Interviewer: The target is a DUF4158 domain-containing protein, and the binder is a 64-residue minibinder.

Target sequence: MAVEFLSDQQAAQYAAFNGAPSRAELERYFFLDDSDLEKVQAKRRAHNRLGFAVQLTSVRYLGRFMPDPRQVPAEVAEYLAEQLGIADPSCLKEYGERDGTARAHAGEIQEAGAGVTSPRCGTS

Starting binder sequence: MSKEELIEILRKAWRENSGGVDRGSIRAQNLLMYKIIKRISKEYGVSYDEAEDVVYDNSDYIRN

Predicted structure:
């Protein structure tokens, strides 16, 4: 007797993306400016750069972090990979698989987007 | 292969291929470098990650 399971992709797509963004939405929300490119390019390994870019732009588009940043429409991964000089966007499947890297990147993105208050600015 | 040999191979490949790249385009330069790393990794049997690390560790020298 076989037990059927929903794929992680199906569940994540229902929860985060409702289909592929339009071309206009890709250009508006998933375009990496020079500041974005500097942050992304500082990350070693293609899968970490692509995964960071996915989280950075998806937060802008969705307004929240995805549970699994690898669960994006192929169109998103391809658009970001092209901008980053990554010929094979399937490397995204290796992102954050074992080492907590995706969580660390999410924290970095949250810190950059929220601004940093000096811990001692009132007493210096 | 020594890391010094790999650095020189990557630098030579960059010099041979970067003349046509738009110097104002971070995207075009990154794309070219990615292609170079992949090709050199394949040609010399060095892992992609090792070659990429050499580029990251020696970027100014390789790109100039």
């Amino acid at each position: 007797m076989a037990v059927e399971f929903l794929s992680d992709q199906q569940a994540a797509q229902y929860a985060a993306f409702n289909g592929a963004p339009s071309r206009a939405e890709l250009e508006r929300y998933f375009f990496l400016d020079d500041s974005d490119l500097e942050k992304v390019q500082a990350k070693r390994r293609a899968h970490n750069r692509l995964g960071f870019a996915v989280q950075l732009t998806s937060v802008r588009y969705l307004g929240r972090f995805m549970p699994d940043p690898r669960q994006v429409p192929a169109e998103v991964a391809e658009y970001l990979a092209e901008q980053l000089g990554i010929a094979d966007p399937s490397c995204l499947k290796e992102y954050g698989e074992r080492d907590g890297t995706a969580r660390a990147h999410a924290g970095e993105i949250q810190e950059a987007g929220a601004g940093v208050t000096s811990p001692r600015c009132g007493t210096s | 292969m020594s890391k010094e040999e790999l650095i020189e191979i990557l630098r030579k490949a960059w010099r041979e291929n970067s003349g046509g790249v738009d110097r104002g385009s971070i995207r075009a330069q990154n794309l070219l470098m990615y292609k170079i790393i992949k090709r050199i990794s394949k040609e010399y049997g060095v892992s992609y990650d090792e070659a990429e690390d050499v580029v990251y560790d020696n970027s100014d020298y390789i790109r100039n």

What does the site look like?

Designer: It includes the target's F31 and L32, a helical stretch from D34 to A42, a basic loop of K43, R44 and R45 with R49 nearby, and a segment around L84 and G85. Every structure and effect on binding here is computed, not measured.

Interviewer: True or false: changing the binder's I to V at position 26 strengthens predicted binding.

Designer: True, predicted binding improves, and this mutant becomes the current lead. The starting binder has no reliable placement on the target, whereas now V26, in helix 2, rests against the target's D34 and L37. Valine is one carbon smaller than isoleucine, so it may fit this helix surface more easily.

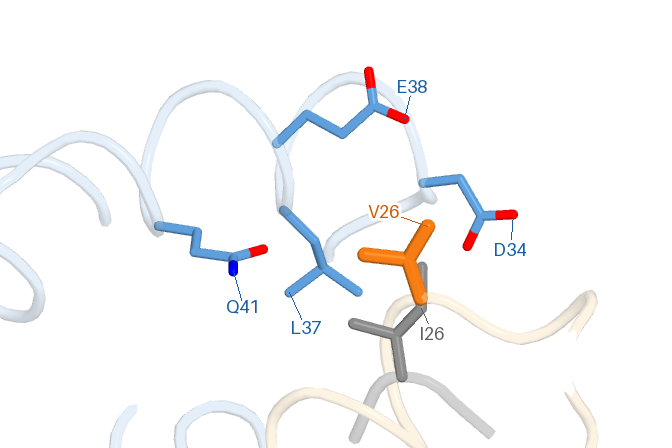
I to V at position 26 near target D34, L37, E38 and Q41, with the old side chain gray, the new one orange and target residues blue. Here and below, any dashes link polar atoms that lie close in one sampled model; the description keeps to bonds found in a majority of the models.

Interviewer: Suppose we introduce R to K at position 27, N to D at 30 and D to T at 57. What happens?

Designer: Predicted binding weakens sharply, and no convincing complex emerges. In the current lead, R27 lies against the target's F31, L37 and Q83, hydrogen bonding to Q83 and the L32 backbone. N30 hydrogen bonds to target Q41, and D57, in helix 3, forms a salt bridge with target R44. Any of the three changes could be responsible.

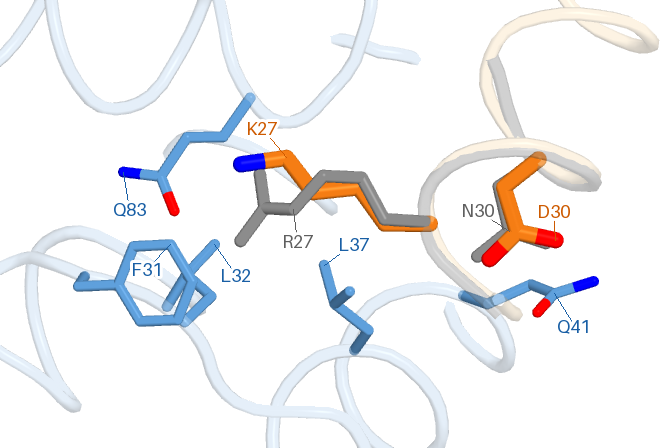
R to K at position 27 and N to D at 30, overlaid on the current lead's pose near target F31, L32, L37, Q41 and Q83.

Interviewer: Quick check on Y to F at position 56: gain, loss or wash?

Designer: A predicted loss. Y56, in helix 3, nestles against the target's Q41, A42 and R44, and hydrogen bonds to R49 and the backbones of Q41 and K43. Phenylalanine lies against K43 and R44 but lacks the hydroxyl for those bonds, which probably explains the drop.

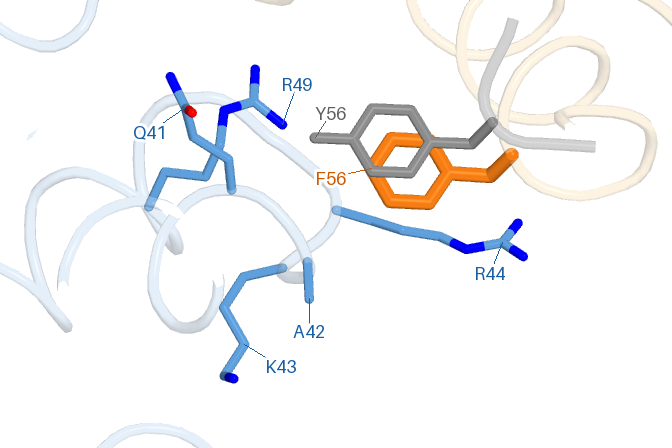
Y to F at position 56, with target Q41, A42, K43, R44 and R49.

Interviewer: Is L to S at position 31 an upgrade?

Designer: No, a large predicted downgrade, with the binder's placement now uncertain. L31, in helix 2, meets the target's L84. Small, polar serine is presumably a poor replacement in a hydrophobic contact between leucines.

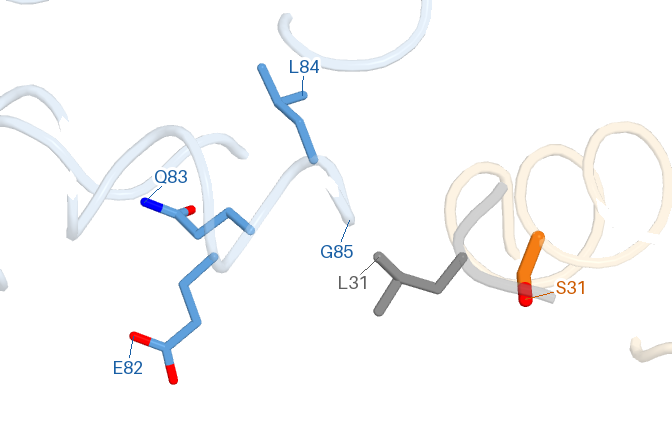
L to S at position 31, with target E82, Q83, L84 and G85.

Interviewer: Would a mutant with Y to L at position 34, K to Q at 38 and Y to F at 56 be predicted to bind more weakly than the current lead, or more strongly?

Designer: The prediction is weaker. In helix 2, Y34 leans on target R49, while leucine only grazes Q41, R49 and L84. Neither residue at binder position 38 makes a lasting contact. F56 lies along target Q41 through R44 without tyrosine's hydrogen bonds, and since that change hurts alone, it may account for some of the loss.

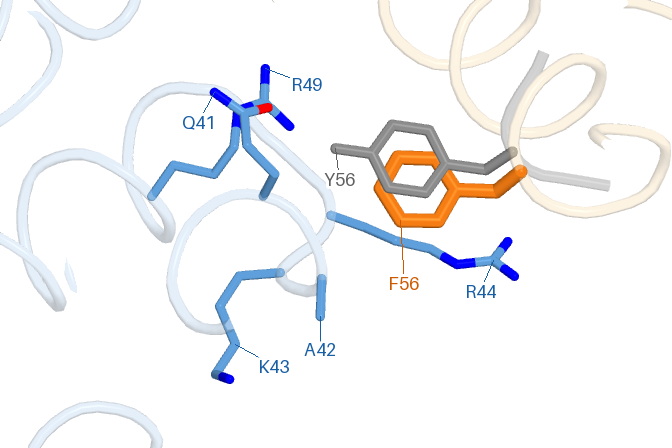
Y to F at position 56 in this combination, beside target Q41 through R44 and R49.

Interviewer: True or false: K to R at position 38, D to L at 53 and Y to E at 56 together strengthen modelled binding.

Designer: False; predicted binding gets much weaker, with no dependable docking. D53, in helix 3, forms salt bridges with the target's R44 and R45, which leucine cannot do, and glutamate removes the ring at 56. Both are plausible causes, though neither is separated from the change at 38.

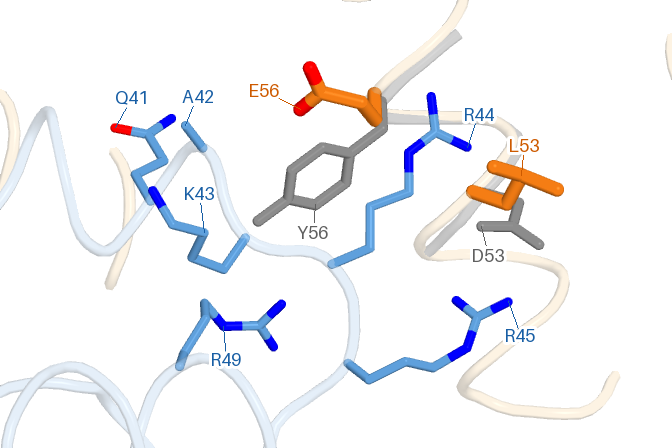
Y to E at position 56 and D to L at 53, overlaid on the current lead's pose near target Q41 through R45 and R49.

Interviewer: Suppose E to W at position 52 goes in. What happens to binding?

Designer: It is expected to weaken a great deal, and the binder finds no clear position. E52, in helix 3, pairs with the target's R45 and R49 and hydrogen bonds to the R45 backbone. Bulky, neutral tryptophan seems ill suited to that positively charged spot.

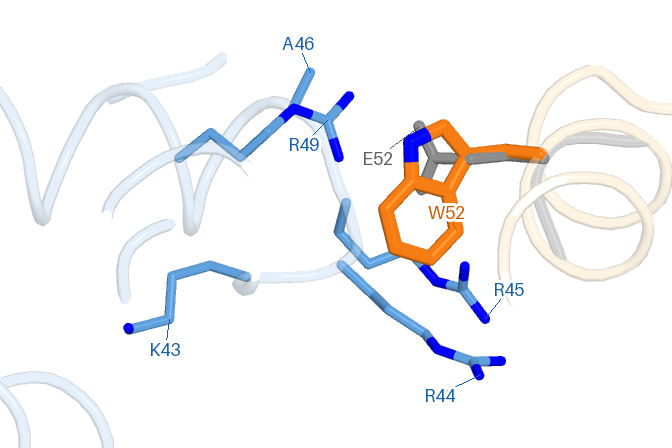
E to W at position 52, overlaid on the current lead's pose near target R44, R45 and R49.

Interviewer: N to L at position 30, Y to V at 34 and Y to F at 56: gain, loss or wash?

Designer: A large predicted gain, and the current lead now carries all three. L30 gives up asparagine's hydrogen bond to target Q41 but still touches it and also reaches L84. Position 34 moves from target R49 to G85, and F56 sits against A42, K43 and R44. Elsewhere, binder K38 gains a hydrogen bond to the G85 backbone, while R27 stops packing against target Q83.

Better hydrophobic packing along helix 2 may be the reason, but no single change can take the credit. Notice that a change that is unfavorable alone, as at 56, can belong to a favorable combination.

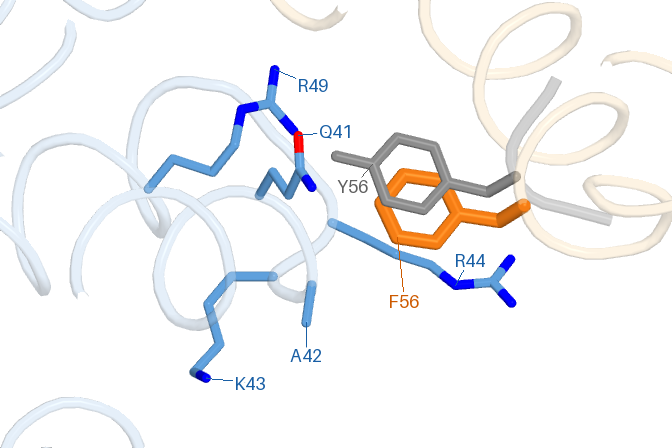
Y to F at position 56, one of this mutant's changes, with target Q41 through R44 and R49.

Interviewer: Is V to A at position 26 with E to I at 52 an upgrade?

Designer: No, a steep predicted downgrade, without a trustworthy bound arrangement. V26 now touches the target's D34, L37 and E38, and alanine may be too short to cover them. Isoleucine cannot keep E52's salt bridges to target R45 and R49. Either loss could matter.

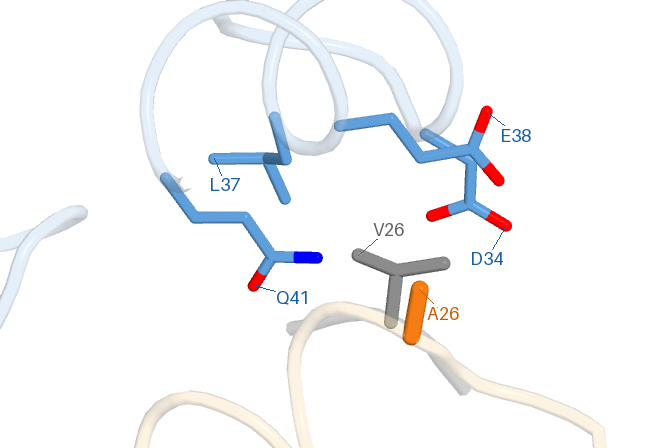
V to A at position 26, overlaid on the current lead's pose near target D34, L37, E38 and Q41.

Interviewer: Would E to I at position 52, D to E at 53 and F to V at 56 make predicted binding weaker or stronger?

Designer: Much weaker, as computed, and the docking becomes unreliable. Position 53 stays acidic, though longer, but 52 loses the charge facing target R45 and R49, and 56 loses the ring against A42, K43 and R44. Their individual costs are unknown.

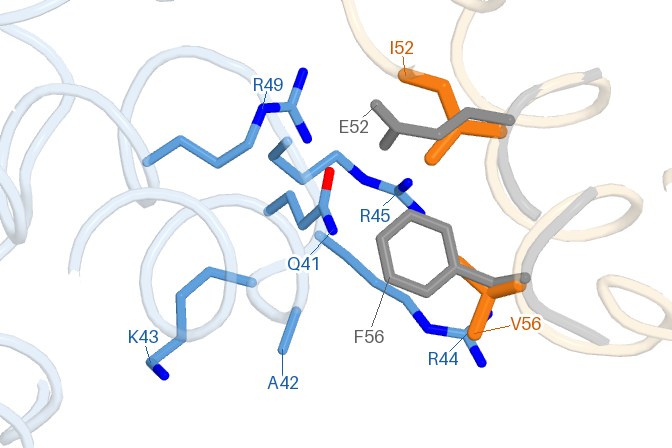
F to V at position 56 and E to I at 52, overlaid on the current lead's pose near target Q41 through R45 and R49.

Interviewer: True or false: V to K at position 26 plus L to K at 30 strengthens predicted binding.

Designer: False; modelled binding falls sharply, with no well-defined complex. V26 and L30 cover a surface that includes the target's L37 and L84, where long, charged lysines are probably hard to accommodate.

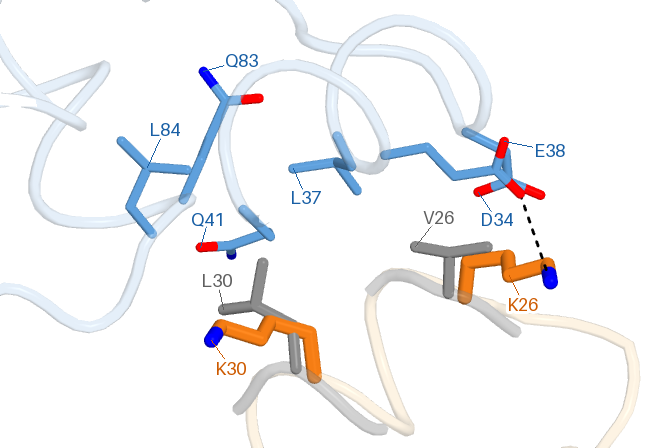
V to K at position 26 and L to K at 30, with target D34, L37, E38, Q41 and L84.

Interviewer: Suppose L to S at position 31 is introduced into this current lead. What happens?

Designer: Predicted binding weakens greatly again. Here L31 only brushes target E82 through G85, and serine makes no persistent contact. Yet other binder residues suffer: R27 loses its hydrogen bond to target Q83, L30 its contact with Q41, and K38 its bond to the G85 backbone. L31 may help seat the whole helix.

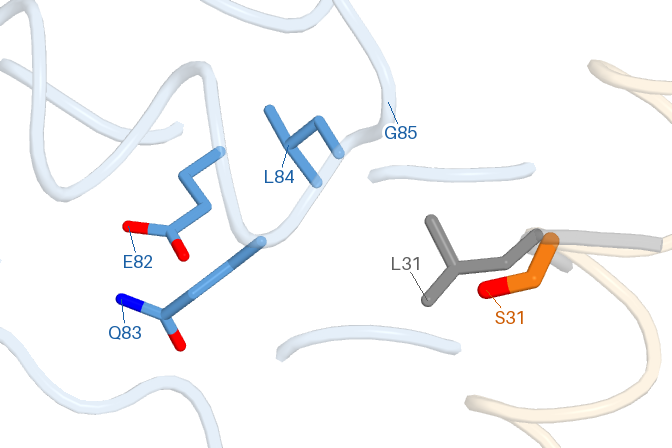
L to S at position 31, beside target E82 through G85.

Interviewer: Quick check on V to K at position 26 with L to Q at 30: gain, loss or wash?

Designer: A heavy predicted loss. K26 gains a salt bridge with target E38, and binder R27 packs against Q83 again. But position 26 no longer touches target L37, nor position 30 target L84. The new charge pair apparently cannot make up for those hydrophobic contacts.

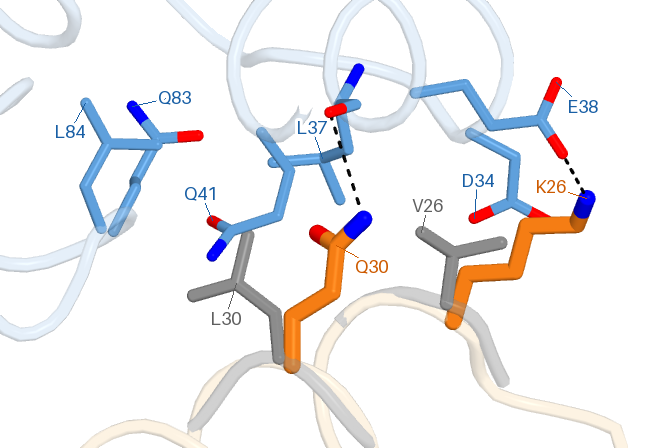
V to K at position 26 and L to Q at 30, with target D34, L37, E38, Q41 and L84.

Interviewer: Is L to Q at position 30 alone an upgrade?

Designer: No, a major predicted downgrade. Glutamine keeps the contact with target Q41 but misses L84. With this change isolated, the leucine's reach to L84 looks important.

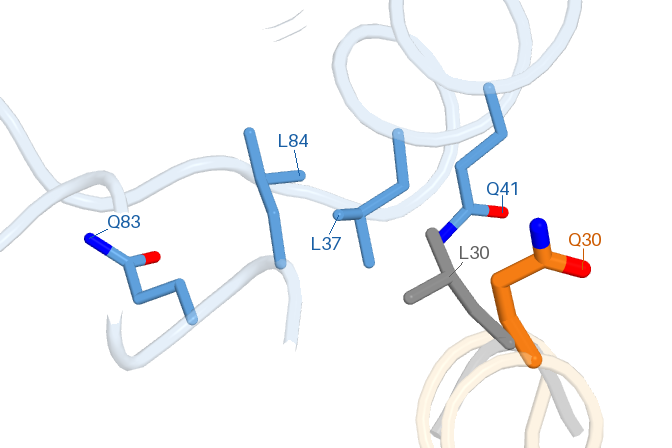
L to Q at position 30, with target L37, Q41, Q83 and L84.

Interviewer: Would G to A at position 19 with Q to T at 29 make predicted binding weaker or stronger than the current lead's?

Designer: The prediction is stronger, and both changes carry forward. Position 19 is in a loop and 29 in helix 2. Neither engages the target consistently, before or after, so the contacts do not explain the gain.

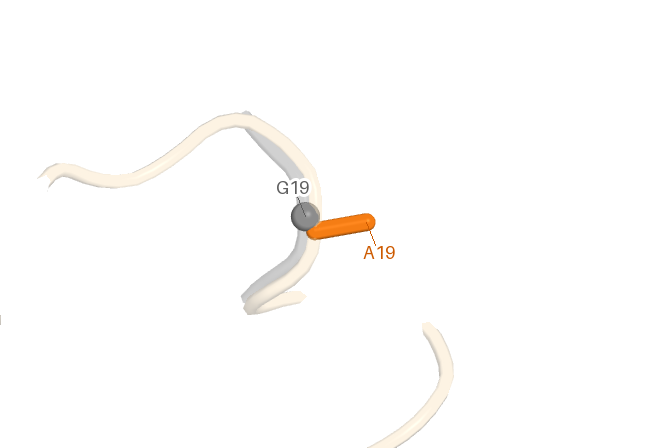
G to A at position 19, with no target residue close enough to draw.

Interviewer: True or false: V to L at position 26 with D to L at 53 strengthens modelled binding.

Designer: False; expected binding is far weaker. L26 touches target D34 and E38 but loses L37. L53 lies against target R44 and R45 without aspartate's salt bridges. Binder D49 also loses its packing and salt bridge with R45, and K38 its bond to the G85 backbone, so both helices seem disturbed.

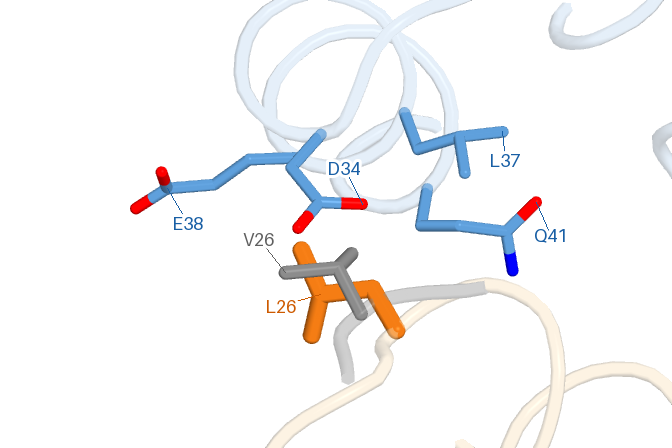
V to L at position 26, with target D34, L37, E38 and Q41.

Interviewer: Suppose the only change is D to S at position 53. What then?

Designer: Predicted binding weakens substantially. A hydrogen bond to target R44 replaces the salt bridges to R44 and R45. On the binder, D49 also stops packing against R45, E52 loses its salt bridge there, and F56 slips off target K43. The charge at 53 appears to support the surrounding network.

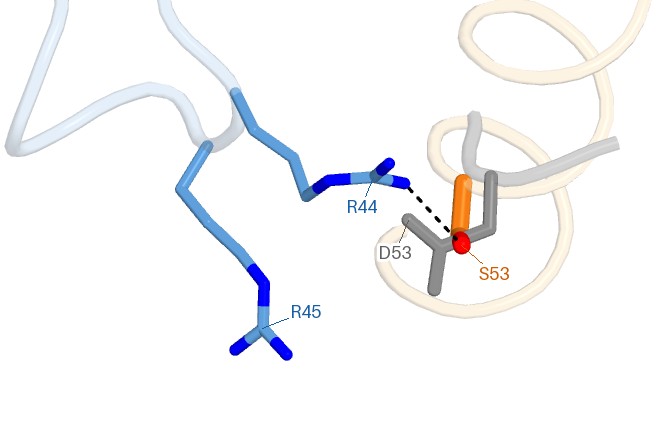
D to S at position 53, with target R44 and R45.

Interviewer: Which design comes out best overall?

Designer: The one with G to A at position 19, I to V at 26, Q to T at 29, N to L at 30, Y to V at 34 and Y to F at 56. Its predicted binding is far better than the starting binder's, and its interface is modelled with confidence.

Final binder sequence: MSKEELIEILRKAWRENSAGVDRGSVRATLLLMVKIIKRISKEYGVSYDEAEDVVFDNSDYIRN

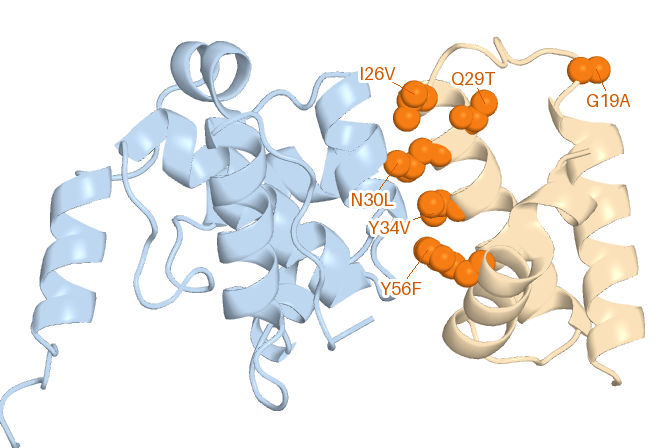
The whole final complex, with the target pale blue, the binder pale orange and side chains that differ from the start as orange spheres.

Interviewer: So what does this target want from a binder?

Designer: On helix 2, the predictions favor hydrophobic side chains facing the target's L37 and L84: a compact valine at 26, leucine at 30 and a supporting leucine at 31. Around them, binder R27 meets target F31, L37 and the L32 backbone, while V34 and K38 engage target G85.

On helix 3, they favor acids facing the target's R44, R45 and R49. The evidence is clearest for E52 and D53, with D49 and D57 adding salt bridges. An aromatic ring at 56 lies along the same loop; the best design has phenylalanine, although tyrosine does better in the only direct comparison.

The predictions argue against removing the charge at 52 or 53, or putting polar residues at 30 or 31. Alanine, leucine and lysine at 26 also look risky, though each appears only alongside another change.